The starting design was a nanobody (VHH) modelled against a glyoxalase from Micromonospora, where it sat across a surface made of helices, strands and loops.

Target sequence: MQSVYPVLRYPDVRAAVDFLCSAFGLTVREVHELPDGTVVHVELAFAGDLVMLGPGPAPRSRPADDDYGVYLAIEDVDAHHERARAAGAEIVRAPFDTDYGSRDYVARDLIGLVWSFGTYRP

Starting nanobody: EVQLVESGGGVVQPGGSLRLSCAASGFKFSYYLMSWVRQAPGKGPEWVSSIMAFTGKTLYADSVKGRFTISRDNSKNTLYLQMNSLRPEDTALYYCARDSDDGDRDEFYYSSQGTLVTVSS

Folding the sequences together gives this model.
């Protein structure tokens, strides 16, 4: 059972949901809308774990490549990378093998936040 | 329970058109990215097109771009594929698909039997 949840803020939550689902393979679990259609909270799932989204300003400056980010543990890094690239994600680092036996890649989402993907599972 | 039911397949001459439909039930259709996938005889699955849940943005494989149009009607829980200028290489079993929450292996979830499209002279 998950006890720690990433909470991410986006100026356009609807566009963020579409991007994260198409590029990184997350799926919608829950959406909370106001009567006028304004989305105020979203829960996205990946392999049974949740990430929470809500409205908020984009960062004033672009995060560094090695700044705060979300790591997703996956099996087929090369296929996932190709999906992300085809959906328009900015590839920071193409798939590479680490010293500790993980195959990783790094991409930015629609507002430049950094996401890492790899075969290593803590 | 999630159900996806395809229809609209058939036999058509090269250069012809067909419109496929996919009726969805058992989930909140308007929340999900939806896709069409096809499988030609003796080949693996091939992604054809996707449509975003919220923005409605569409994506197409290069092999169908300019000829196929994906659309959705959230009020009817229905996904569509308008196929124009059909070629013999478009012959395949066509499935509608919802992305799985695995994202890693199973990009296609709850695909049903599909609908057969045959393009021949």
């Amino acid at each position: 059972m998950q006890s720690v949840y990433p909470v991410l803020r986006y100026p356009d939550v609807r566009a963020a949901v579409d991007f994260l689902c198409s590029a990184f393979g997350l799926t919608v679990r829950e959406v909370h809308e106001l009567p006028d259609g304004t989305v105020v909270h979203v829960e996205l799932a990946f392999a049974g774990d949740l990430v929470m989204l809500g409205p908020g300003p984009a960062p004033r400056s672009r995060p560094a490549d090695d700044d705060y980010g979300v790591y997703l543990a996956i099996e087929d890094v090369d296929a996932h990378h190709e999906r992300a690239r085809a959906a328009g994600a900015e590839i920071v680092r193409a798939p590479f093998d680490t010293d500790y036996g993980s195959r990783d890649y790094v991409a930015r989402d629609l507002i430049g936040l950094v996401w890492s993907f790899g075969t290593y599972r803590p | 329970e999630v159900q996806l039911v395809e229809s609209g397949g058939g036999v058509v001459q090269p250069g012809g058109s067909l419109r496929l439909s996919c009726a969805a039930s058992g989930f909140k259709f308007s929340y999900y990215l939806m896709s069409w996938v096809r499988q030609a005889p003796g080949k693996g699955p091939e992604w054809v097109s996707s449509i975003m849940a919220f923005t409605g943005k569409t994506l197409y494989a290069d092999s169908v771009k300019g000829r196929f149009t994906i659309s959705r009607d959230n009020s009817k829980n229905t996904l569509y594929l308008q196929m124009n200028s059909l070629r013999p290489e478009d012959t395949a079993l066509y499935y509608c698909a919802r992305d799985s929450d695995d994202g890693d292996r199973d990009e296609f979830y709850y695909s049903s039997q599909g609908t057969l499209v045959t393009v021949s002279s």

Residues are numbered sequentially along each chain, not by an antibody scheme. All structures came from computer models, and all effects on binding were predicted from them rather than measured.

The binder's A53, F54 and T55 gathered around target D18, each giving it a backbone hydrogen bond, while F54 also lay against target R14 and V17. Binder M52 rested on target D18 and S22. Along a target strand, binder Y31 covered V28 and V31, and binder Y32 hydrogen-bonded to the backbone of V28. Salt bridges joined the binder's D99, D101 and R105 to the target's R83, R29 and E75, respectively. Each mutant was made from the incumbent, the best design up to that point, and compared with it.

The Y31A/Y32L mutant was predicted to bind far more weakly. It removed both the ring covering target V28 and V31 and the tyrosine bonded to that strand's backbone. The model could not place the mutant reliably, and the loss could not be divided between the replacements.

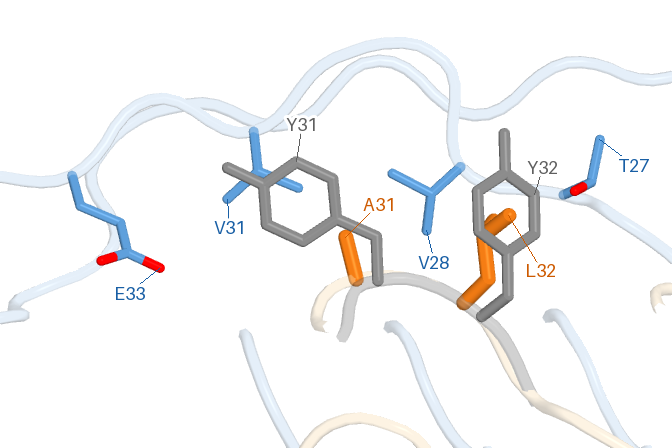
Y31A/Y32L beside target T27, V28, V31 and E33, with old side chains in gray, new ones in orange and target residues in blue. These views use one predicted model apiece and draw its polar contacts as dashes; the description keeps to bonds found in a majority of the models.

Y31I alone was expected to reduce affinity sharply. No dependable pose emerged to show the new contacts. Isoleucine is hydrophobic, like the target valines that the tyrosine had covered, so the result suggested that this position also needed the reach or flat face of a ring.

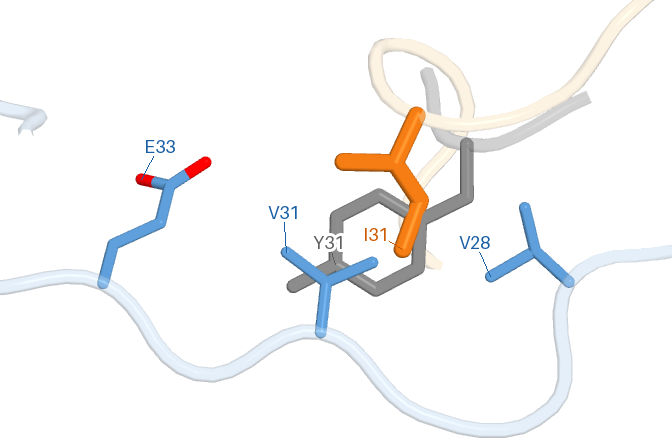
Y31I with target V28, V31 and E33.

With Y31D, the modelled interaction got much weaker. The pose was again uncertain, but a short, charged side chain was plausibly a poor cover for target V28 and V31, since a carboxylate gains little in return for shedding its water against valines.

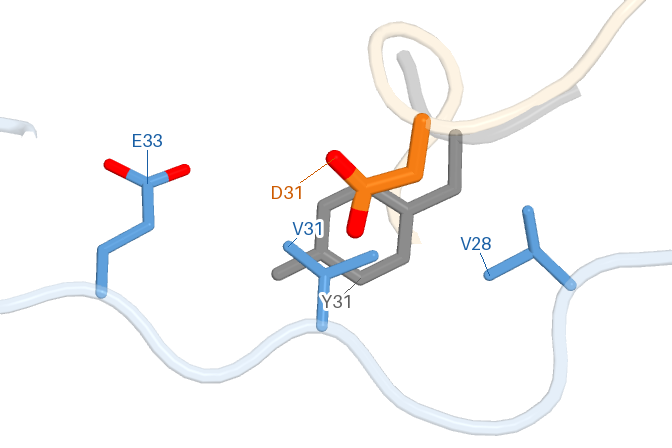
Y31D near target V28, V31 and E33.

Y31L/E107G was predicted to bind worse, though the drop was less severe. Leucine was another nonaromatic substitute for the ring on the target valines, while binder E107 had made no consistent contact. Without a trustworthy pose, the contacts could not explain the milder loss.

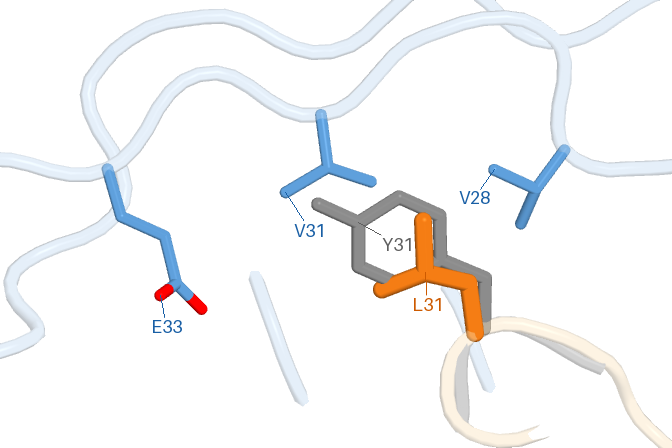
The Y31L replacement and target V28, V31 and E33.

M52I/R105K was expected to be a much weaker binder. The methionine had lain on target D18 and S22, and the arginine had paired with target E75. Isoleucine branches close to the backbone, and lysine keeps the charge with fewer ways to hydrogen-bond. Either could have mattered, and the mutant had no reliable placement to inspect.

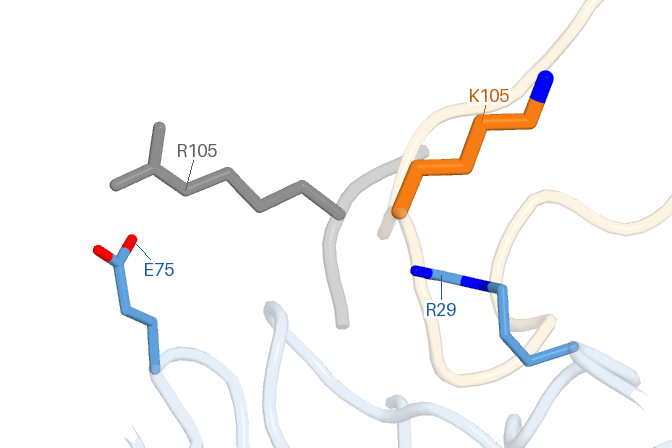
R105K, laid onto the earlier design's pose, with target R29 and E75.

D101R was predicted to bind more tightly and became the incumbent. It gave up the salt bridge to target R29, and the new arginine only grazed target R83. The nanobody shifted, however, bringing its Y31 against target E33. In this incumbent, binder Y32 lay on target V28, and binder D99 rested on target T27 instead of pairing with R83. The benefit probably came from this reseating more than from any contact of the arginine itself.

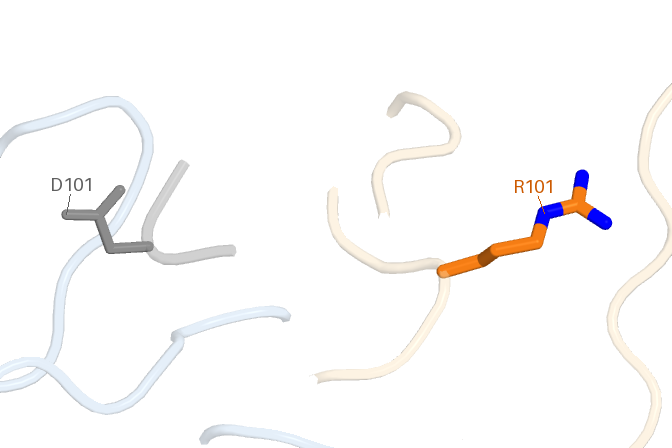
D101R, with the old binder laid onto the new pose and no target residue near enough to draw.

On that background, D99L made the modelled interaction far weaker. The aspartate's contact with target T27 gave way to a leucine contact with target R83, and the pose moved. A bulkier, nonpolar side chain may have been hard to accommodate without disturbing the fit.

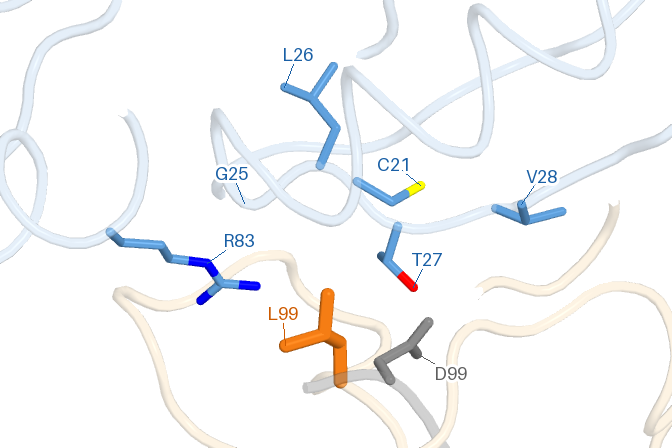
D99L among target C21, G25, L26, T27, V28 and R83.

D99S was expected to reduce affinity. Serine lost the contact with target T27 and found no lasting substitute. Taken with the leucine result, this suggested that aspartate's size, its charge or both suited the position.

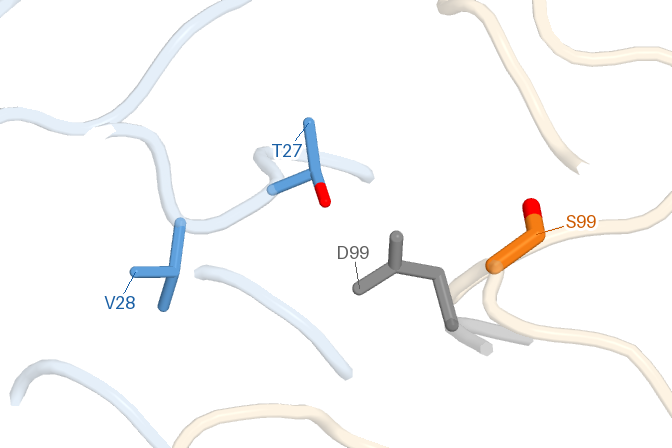
D99S beside target T27 and V28.

The F54R mutant was predicted to bind far worse. Phenylalanine had lain across target R14, V17 and D18, and the mutant could not be positioned with confidence. A likely explanation was that arginine took away a broad nonpolar face while bringing positive charge toward target R14.

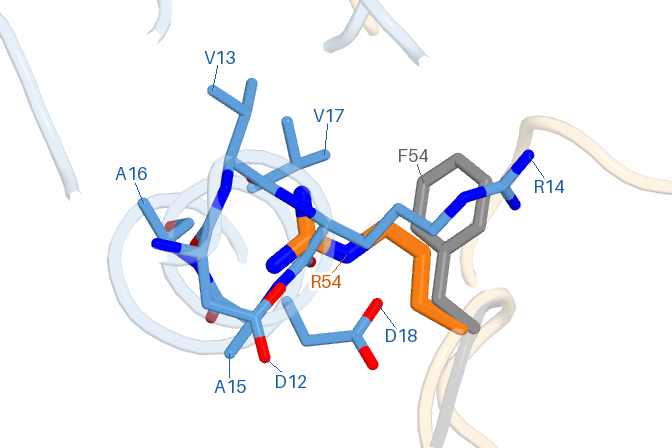
F54R, laid onto the earlier design's pose, with target D12, V13, R14, A15, A16, V17 and D18.

T55R was expected to be a weaker binder. Arginine formed a salt bridge with target D12 and kept the backbone hydrogen bond to target D18, but the bond from threonine's side chain to D18 was gone. That short, well-placed hydroxyl was apparently worth more than an ion pair at the end of a flexible chain.

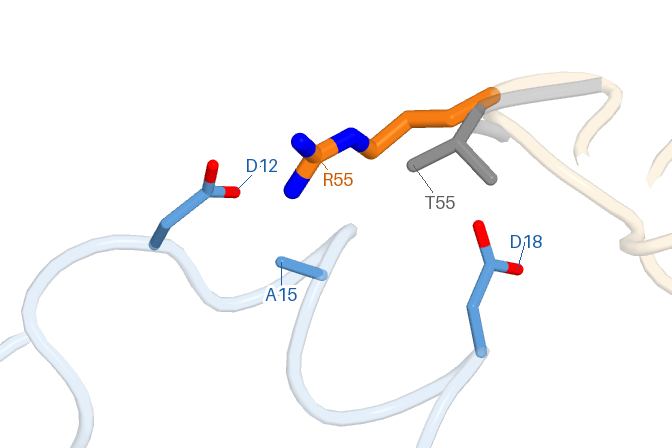
T55R with target D12, A15 and D18.

For Y31V/K57H, much weaker binding was predicted. The tyrosine had touched target V31 and E33 and hydrogen-bonded to the latter, whereas valine reached only V31. Histidine lost the lysine's faint contact with target A87. The shifted pose gained a salt bridge from binder K28 to target E33, which did not make up the difference. Earlier results pointed to position 31, although K57H was not tested alone.

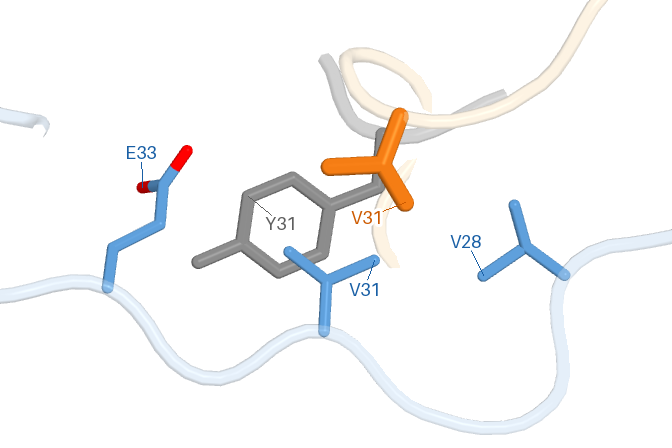
The Y31V replacement near target V28, V31 and E33.

Y32F/D102N was expected to enhance affinity, and both replacements were carried forward with D101R. Phenylalanine lay on target V28 as tyrosine had, and asparagine brushed target R83 where aspartate had made no stable contact. As the pose adjusted, binder S100 gained a backbone hydrogen bond to target R83. Dropping a hydroxyl beside a valine could have helped, as could removing a charge from the binder loop, but neither effect was isolated.

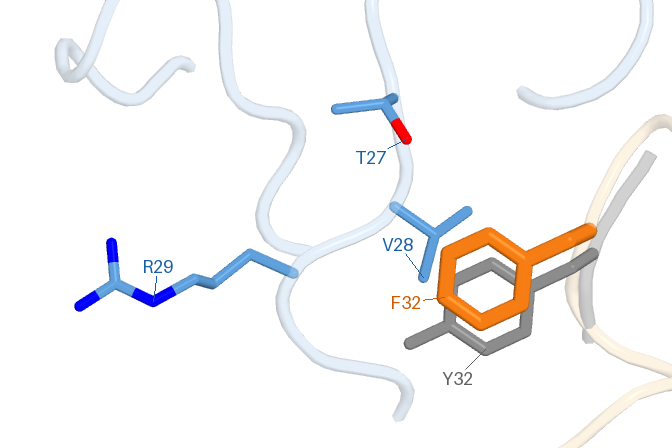
The Y32F replacement with target T27, V28 and R29.

The modelled interaction got far weaker with F32S/F54L. Two rings disappeared together, one from target V28 and the other from target R14, V17 and D18. Lost nonpolar packing was a reasonable guess, though no credible pose showed which site suffered more.

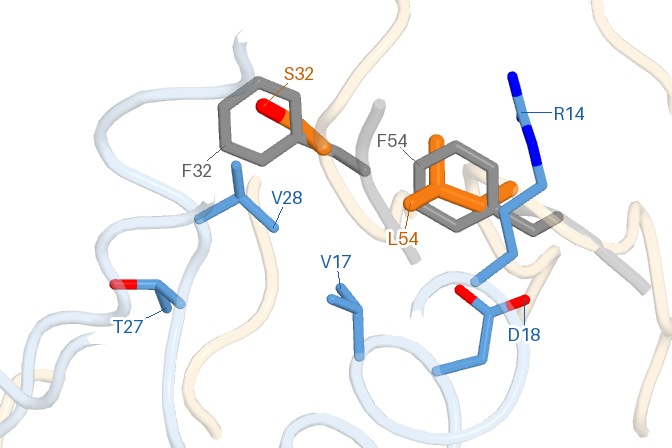
F32S/F54L with target R14, V17, D18, T27 and V28.

A53G was predicted to bind more weakly. Alanine's backbone hydrogen bond to target D18 dwindled to a glancing contact. In the altered pose, binder Y31 gained a hydrogen bond to target E33, but binder S100 lost its bond to target R83. Glycine can make the same backbone bonds as alanine, so its extra flexibility may have loosened the loop around D18.

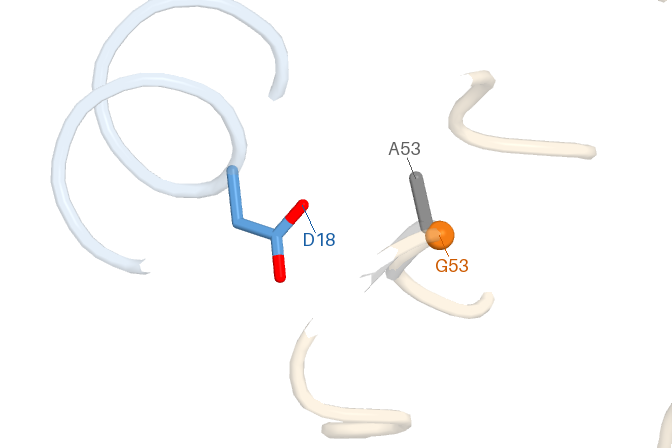
A53G next to target D18.

Y31D/F32Y was expected to be a far weaker binder. Aspartate still touched target V31, but in a shifted pose it placed negative charge near target E33, where the ring had rested. The restored tyrosine at binder position 32 stayed on target V28. Because Y31D had been very damaging alone, it was probably the main cause here too.

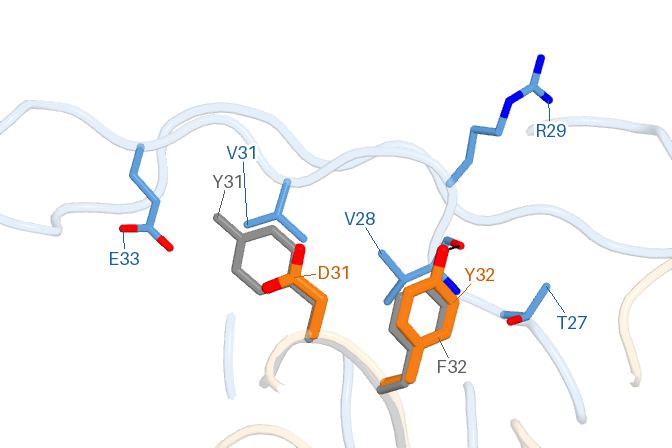
Y31D/F32Y alongside target T27, V28, R29, V31 and E33.

F32M was predicted to bind worse. Methionine kept the contact with target V28, but the nanobody moved, gaining a hydrogen bond from its Y31 to target E33 while bringing its D104 close to the like charge of target E75. A flexible chain may have held this part of the interface less firmly than a ring.

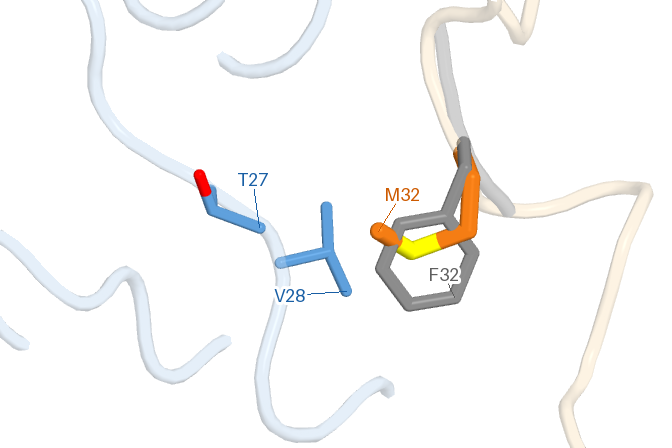
F32M beside target T27 and V28.

With M52T, the modelled interaction got stronger, and the mutant became the incumbent. Threonine gave up methionine's contact with target S22 but stayed against target D18 and added a hydrogen bond to it. The pose also shifted, so that binder K57 bonded to the backbone of target A87 and binder D99 lost a hydrogen bond to target T27. The hydroxyl probably mattered, since neither methionine nor the isoleucine tried earlier could donate a side-chain hydrogen bond to D18.

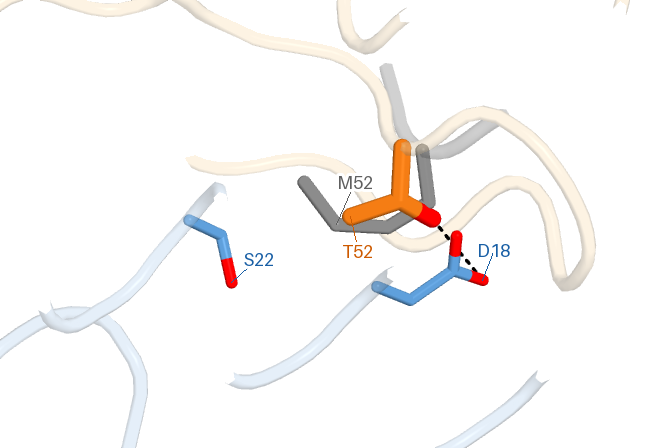
M52T with target D18 and S22.

That mutant was the best design overall. It carried Y32F/M52T/D101R/D102N, had a confidently modelled interface and was predicted to bind far more tightly than the start.

Final nanobody: EVQLVESGGGVVQPGGSLRLSCAASGFKFSYFLMSWVRQAPGKGPEWVSSITAFTGKTLYADSVKGRFTISRDNSKNTLYLQMNSLRPEDTALYYCARDSRNGDRDEFYYSSQGTLVTVSS

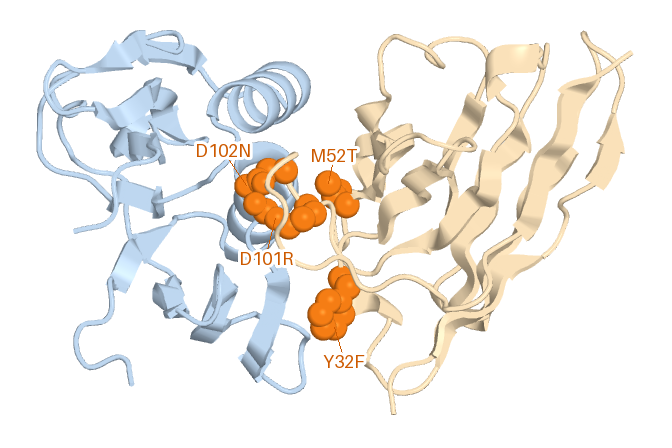
The whole final complex, with the target in pale blue, the binder in pale orange and the side chains that differ from the start as orange spheres.

The predictions favored a binder that surrounded target D18 with hydrogen-bond donors: threonines at binder positions 52 and 55, together with the backbone of positions 53 to 55, where alanine at 53 did better than glycine. They also favored aromatic rings on the neighbouring surfaces, with binder F54 on target R14 and V17, binder Y31 on target V31 and E33, and binder F32 on target V28. In the binder's third loop, they preferred aspartate at 99 against target T27 and arginine over aspartate at 101. Asparagine at 102 was supported only in combination with Y32F.

The predictions disfavored aliphatic or acidic residues at binder position 31, methionine at 32, arginine at 54 or 55, and leucine or serine at 99. Salt bridges were a poor guide to predicted affinity on this target, and a new one did not pay when it came with the loss of a well-seated ring or a hydrogen bond to target D18.